# A nanobody against a Bifidobacterium helix-turn-helix protein

The starting design is a nanobody that sits on its target, a helix-turn-helix motif containing protein from Bifidobacterium, by way of its CDR3 loop. Every structure and every effect on binding described here is a computer model's plausible estimate, and none has been measured.

Target sequence: MGLRELRLKRGLTQQQLADRLGVTRQRIAAIETGQRPIGGVSLDNALAICDALRVSNPRKLLDDAPSPQGD

Starting nanobody: QVQLQESGGGLVQAGDSLRLSCAASGRGFSIYNMGWFRQAPGKEREFVAGIRSRDGSTHYADFVKGRFTISRDNVKNTVYLQMNSLKPEDTAVYYCAAQYPLAETFPERYFLYWGQGTQVTVSS

Modelled complex:
């Protein structure tokens, strides 16, 4: 389950998550599209993202977002 | 989750100094960037000072530059605002706030956790 799905489970827009984390909406969008790989963020940043999404298992950030063709 | 409580406000005369404290409870105080904001009656809340967790660097609003100093003590889980040369225009409720370490700037919308505020009144 990737960042987009985790965000949507919390009912957050990209802008709302961006504001919680103190980053631009464009950074959130870039992570969700894969333009900025989530696996390249620092440990501190990954833990902050998990905290903002109330996710205990950071591995859930590494799952790909669902695609239209299904996988 | 961090809970914040300000203290040290009060009534002082112009030219006086005052030190505000912000006690944090909960886990992880040392990872948050911290800031002070203020709100005068009938006005929007405005940024006063910020301090980053990563390197301790500080930033100040133009109106307080040179008069106020923000500092933090990660052992005591406390943030301070030293306010010198107070003016009647500094009269406001002062709020302590916290943001995640990812934040690189201090706009109000980037602060997730807020204290209840402490009143500072500066008389002529």

Residues are numbered sequentially along each chain, without an antibody numbering scheme. The binder's Tyr100 lies against the target's Arg20, Leu21, Ala48, Asp51 and Ala52, and hydrogen bonds to Asp51. Nearby, the binder's Leu102 meets target Leu21, Val23 and Asn45, and its Ala103 rests on Gly22 in a target loop. Further along CDR3, Arg109 forms a salt bridge with target Asp19, Tyr110 covers Asp19 and Gly22, and Leu112 leans on Arg20.

Each design makes one or more swaps in the nanobody and is compared with the current lead, the best design up to that point.

## CDR3 at the target's Gly22 loop

With L102F+A103I, the modelled interaction gets weaker. Leu102 and Ala103 lie against the target's Leu21 to Val23 stretch in the starting design, and both swaps add bulk there. The model can no longer place the nanobody with confidence. Crowding is a plausible cause, though this design cannot say which swap is responsible. The starting design remains the current lead.

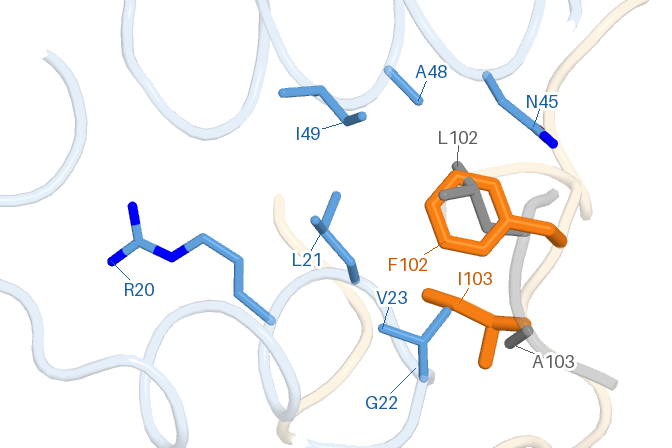
L102F+A103I beside target Leu21, Gly22, Val23 and Asn45, with old side chains in gray, new ones in orange and target residues in blue. Dashes in these pictures mark polar contacts in a single prediction; a bond that most other predictions lack is treated as absent in the text.

## Around the rim of the interface

S30R+F106W is predicted to bind more tightly. Position 30 in CDR1 gains a long, positively charged side chain, and position 106 in CDR3 gains a larger aromatic ring. Neither holds a steady contact with the target before or after, so the contacts do not explain the gain, and neither swap can be credited alone. Both are carried forward in the current lead.

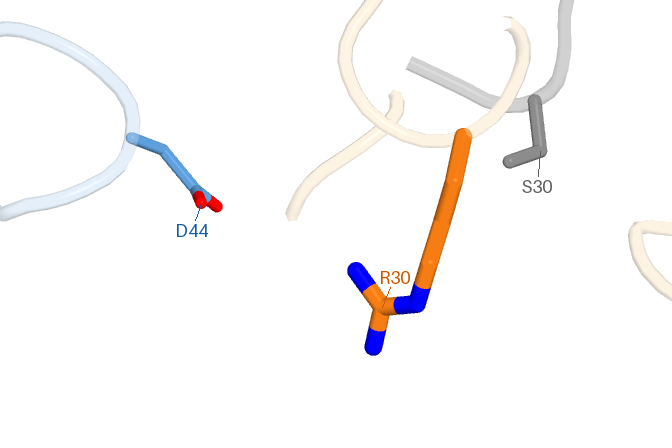
The S30R swap, shown with target Asp44.

R54N+E104T leaves predicted binding about the same. The binder's Arg54 in CDR2 only grazes target Ser42, and Asn54 has no stable contact. In CDR3, Glu104 gives up a salt bridge with the target's Arg27, while Thr104 just brushes Gly22. That charge pair may be worth little, as is common when water competes for both partners. Neither swap is kept.

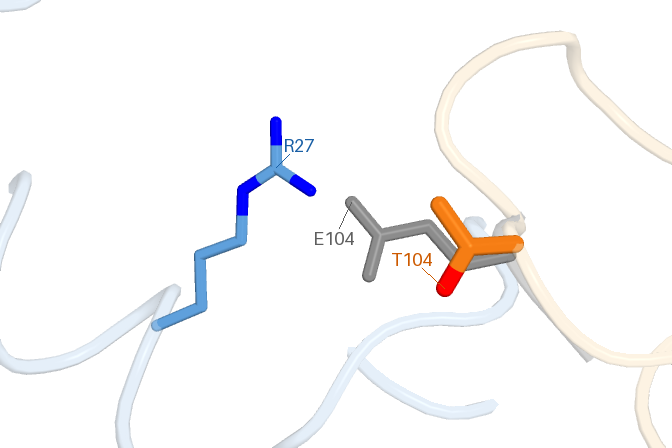
The E104T swap, shown with the target's Arg27.

For R54N+R109K, the modelled interaction is again essentially unchanged. Asn54 drops the faint contact with target Ser42, as before. Lys109 keeps the positive charge of arginine but hardly reaches target Asp19, and the salt bridge is lost. Elsewhere, the binder's Tyr32 gains a hydrogen bond to target Asp51, which may offset the loss. The current lead stays as it is.

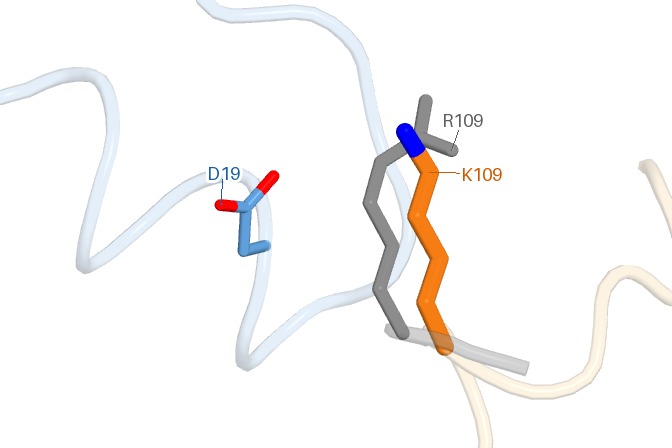
The R109K swap, shown with target Asp19.

## CDR3 along the target's helices

L102F on its own is predicted to bind more weakly. In the current lead, Leu102 nestles against target Val23, Asn45 and Ile49. Phenylalanine keeps these partners, reaches the target's Leu21 and Arg27 too, and adds a backbone hydrogen bond to Asn45. The richer set of contacts does not explain the loss. Perhaps the rigid ring fits only with strain where the more flexible leucine fits comfortably.

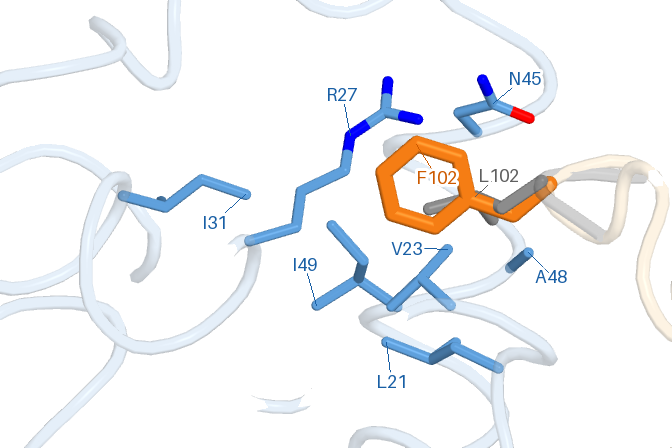
The L102F swap among the target's Leu21, Val23, Arg27, Asn45 and Ile49.

L112D makes no real difference to predicted binding. Aspartate lies against target Arg20 just as leucine does, and despite their opposite charges the two form no salt bridge. One does appear elsewhere, between the binder's Arg30 and target Asp44, without a net gain. Position 112 seems not to depend on a hydrophobic side chain, and the swap is not kept.

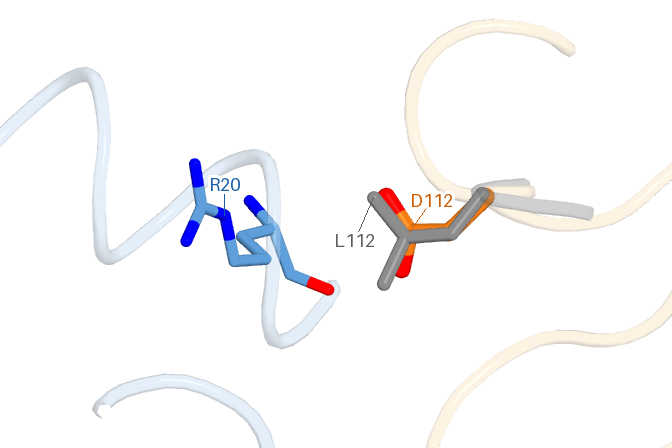
The L112D swap, shown with target Arg20.

Y100F weakens the modelled interaction. Tyr100 spans two target helices, touching Arg20 and Leu21 on one and Ala48, Asp51 and Ala52 on the other, with a hydrogen bond to Asp51. Phenylalanine lacks only the hydroxyl, yet the complex no longer has a reliable predicted arrangement. This suggests that the hydroxyl helps fix the ring in place.

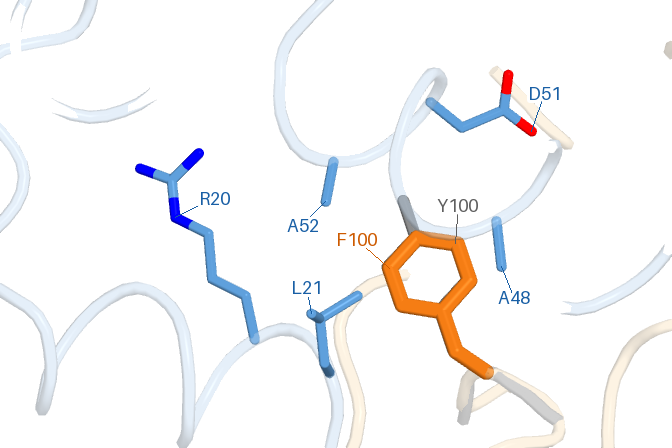
The Y100F swap among target Arg20, Leu21, Ala48, Asp51 and Ala52.

With Y100W, the nanobody is predicted to bind far more weakly. No trustworthy binding mode emerges to replace tyrosine's packing and its bond to target Asp51. Tryptophan is aromatic and can donate a hydrogen bond, but it is wider and its donor points another way. The site probably demands a particular geometry, so Tyr100 stays.

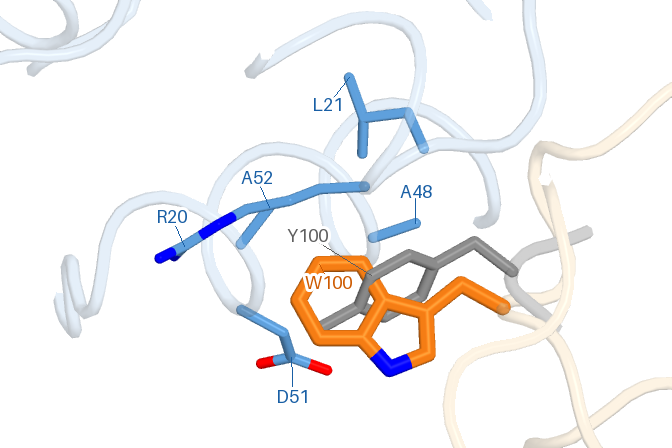
The Y100W swap, with target Arg20, Leu21, Ala48, Asp51 and Ala52 around it.

The modelled interaction gets much weaker with L102V+Y110L. Valine shortens the side chain that reaches target Val23, Asn45 and Ile49, while leucine replaces the flat ring lying over target Asp19 and Gly22. The model is unsure where this nanobody sits. Either swap could leave a gap in the packing, and their effects cannot be separated here.

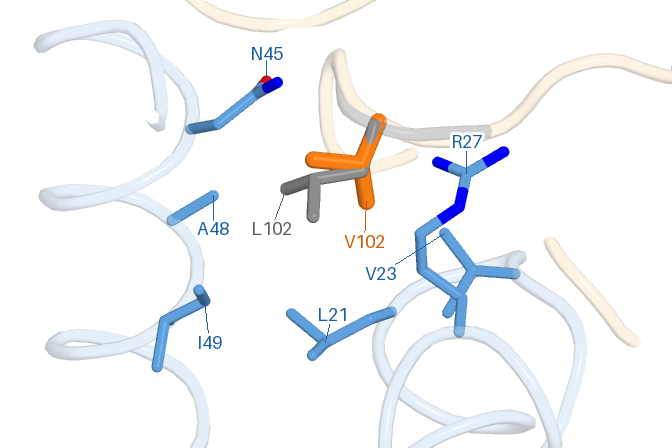
The L102V swap near target Val23, Asn45 and Ile49.

L102H is predicted to bind much more weakly, and its position on the target becomes uncertain. Histidine brings a polar ring to the spot where leucine meets the hydrocarbon side chains of target Val23 and Ile49, which offer its nitrogens no partner. Since phenylalanine also loses ground here, shape probably matters along with hydrophobicity. The current lead keeps Leu102.

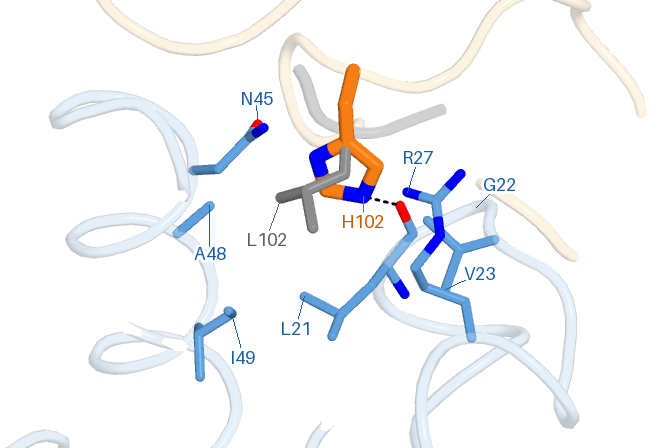
The L102H swap near target Leu21, Val23, Asn45 and Ile49.

R30S+L112N holds the modelled interaction roughly level. Position 30 returns to serine, with no steady target contact in either form. Asn112 still rests on target Arg20 and adds a hydrogen bond to its backbone, a bond that may do little more than replace one to water. The result hints that Arg30 is dispensable at this stage, although the two swaps could be cancelling each other. Neither is carried forward.

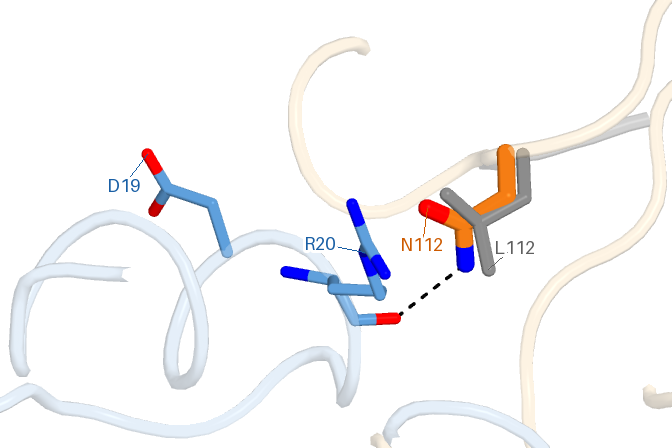
The L112N swap beside target Asp19 and Arg20.

A103H makes the modelled interaction far weaker. Ala103 sits on target Gly22, whose lack of a side chain lets the two loops approach closely. With histidine, the model finds no convincing way to dock the nanobody. The likely reason is too little room, which would also fit the earlier design containing A103I.

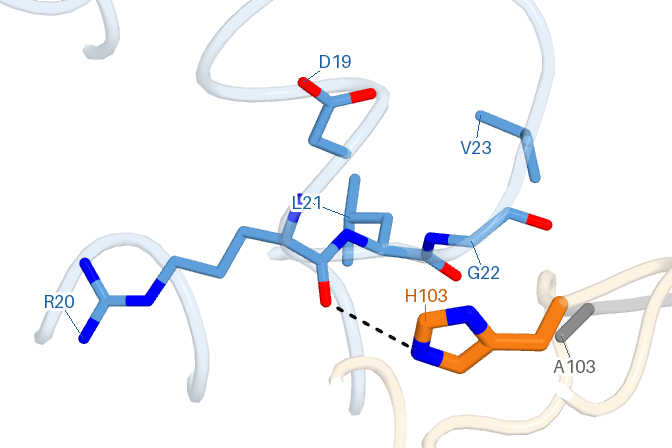
The A103H swap beside target Gly22 and its neighbours from Asp19 to Val23.

## The two ends of CDR3

L112P is predicted to bind far more tightly. Proline touches target Arg20, as leucine does, so the new contacts lie elsewhere. The binder's Tyr32 hydrogen bonds to target Asp51, Arg109 settles against Asp19, and Tyr113 hydrogen bonds to Arg20.

Proline's ring restricts the backbone, and it may hold CDR3 in a shape that suits the target. That would also account for leucine, aspartate and asparagine performing alike here, since none imposes that restraint. This design becomes the current lead.

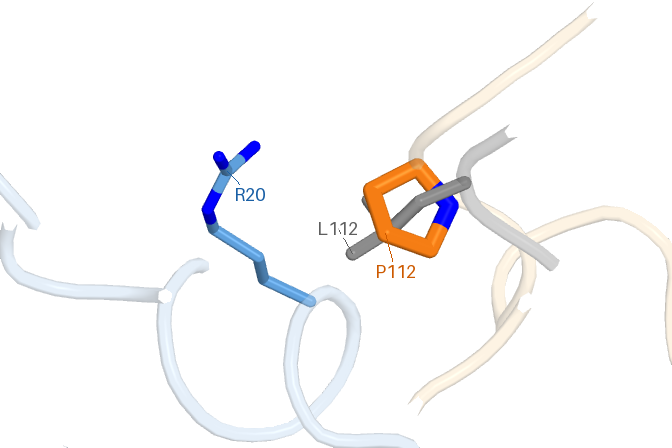
The L112P swap, shown with target Arg20.

With P101I, the modelled interaction gets much stronger. Pro101 rests on target Ala48, whereas isoleucine reaches Asp44, a turn away along the same helix. Other parts of the nanobody also engage. In CDR1, Arg30 forms a salt bridge with target Asp44 and Ile31 meets target Leu47, while framework residue Gln1 lies against the target's Arg54.

The larger side chain, or the freer backbone, may let the nanobody settle closer to this helix. Proline's effect evidently depends on where in the loop it sits. Ile101 joins the current lead.

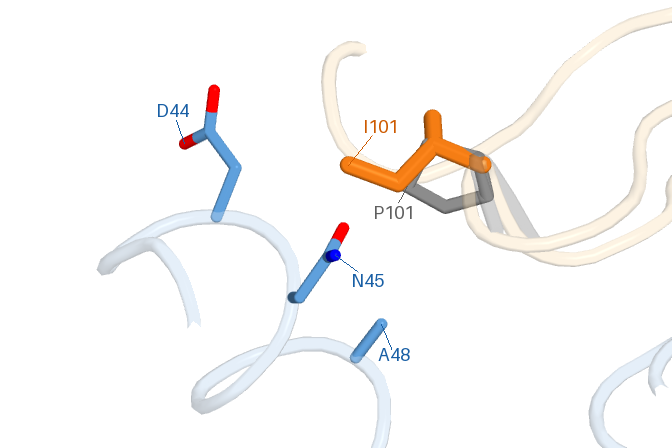
The P101I swap beside target Asp44, Asn45 and Ala48.

## Facing the target's Arg20 and Asp51

Y100M is predicted to bind more weakly. In the current lead, Tyr100 hydrogen bonds to the backbone of target Ala52 as well as to Asp51. Methionine preserves the packing against Leu21, Ala48, Asp51 and Ala52, but loses those bonds and the contact with Arg20. The binder's Tyr113 picks up a hydrogen bond to Asp51, apparently too little to compensate. Hydrophobic filling seems to do only part of tyrosine's job.

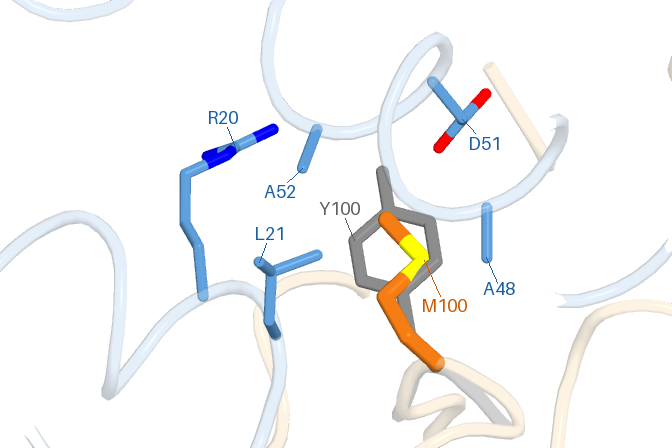
The Y100M swap among target Arg20, Leu21, Ala48, Asp51 and Ala52.

Y100R weakens the modelled interaction greatly. Arginine forms a salt bridge with target Asp51, hydrogen bonds to the backbone of Arg20, and still touches Ala48 and Ala52. However, it loses tyrosine's packing on Arg20 and Leu21 and the bond to Ala52. The binder's Arg109 and Pro112 also stop packing against target Asp19 and Arg20, respectively. The new charge pair seems a poor trade for a ring that seats the loop across both helices, and Tyr100 is retained.

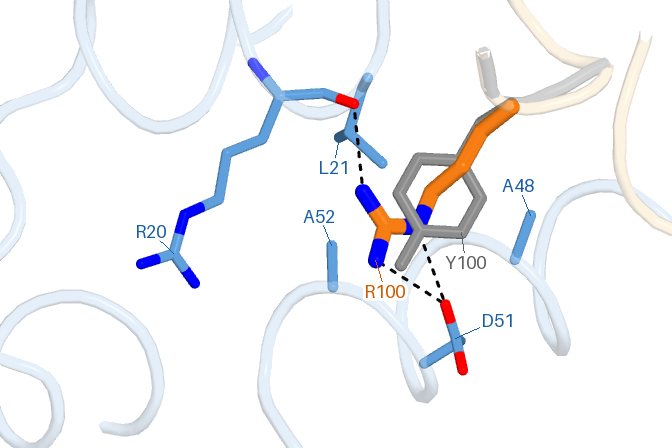
The Y100R swap, with target Arg20, Leu21, Ala48, Asp51 and Ala52 drawn alongside.

Predicted binding hardly moves with Y113F. In the current lead, the binder's Tyr113 only skims target Asp51, and phenylalanine makes similarly light contact with Asp51 and Arg20. Removing a hydroxyl is costly at position 100 but neutral here, presumably because this one holds no steady bond in the current lead. The swap is not kept.

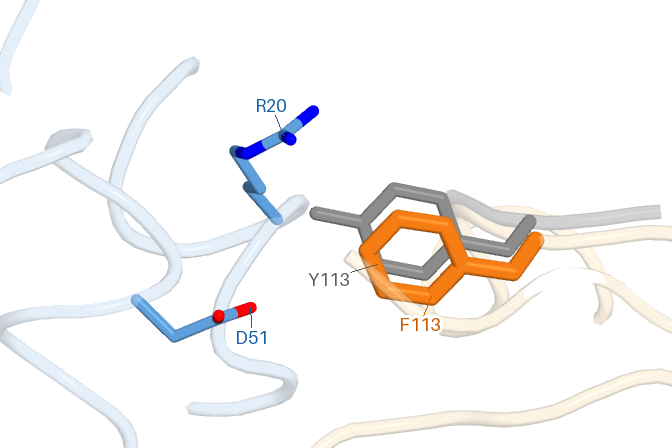
The Y113F swap near target Arg20 and Asp51.

## What this target wants

The best design overall carries S30R+P101I+F106W+L112P. It has a confidently modelled interface and is predicted to bind far more tightly than the starting nanobody.

Final nanobody: QVQLQESGGGLVQAGDSLRLSCAASGRGFRIYNMGWFRQAPGKEREFVAGIRSRDGSTHYADFVKGRFTISRDNVKNTVYLQMNSLKPEDTAVYYCAAQYILAETWPERYFPYWGQGTQVTVSS

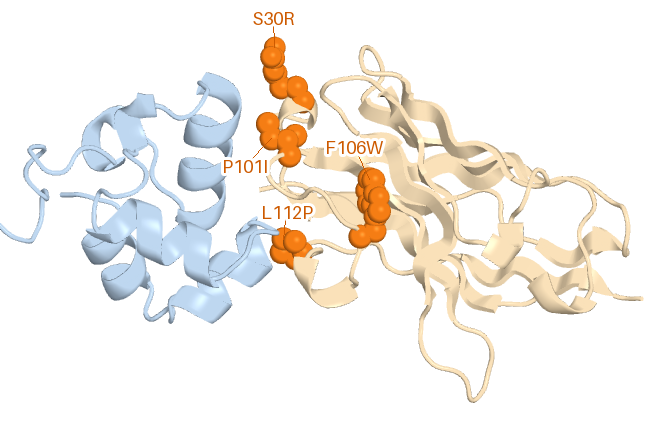
The whole final complex, with the target in pale blue, the binder in pale orange and the side chains that differ from the start as orange spheres.

The predictions favor an interface built on the binder's Tyr100, Leu102 and Ala103. Position 100 calls for a ring that spans the target's helices and a hydroxyl that can bond near Asp51 and Ala52. Position 102 suits a medium-sized, flexible hydrophobic side chain against target Val23 and Ile49. Position 103 is best kept small over target Gly22. Tyr110 seems worth retaining over Asp19 and Gly22, though it is never swapped alone.

Around this core, the predictions favor isoleucine at 101 and proline at 112, each of which brings other binder residues into contact. In the final model, CDR1 adds a second patch: Arg30 pairs with target Asp44, the binder's Ile31 covers Leu47, Ala48 and Asp51, and the binder's Arg27 and Tyr32 both engage Asp51. Arg30 and Trp106 are favored as a pair, with their separate contributions unresolved. Binder positions 54, 104, 109 and 113 appear more tolerant of the swaps tried.

The predictions argue against replacing Tyr100, putting a ring at 102 or adding bulk at 103. They also warn against valuing a new hydrogen bond or salt bridge above the fit of the loop that carries it.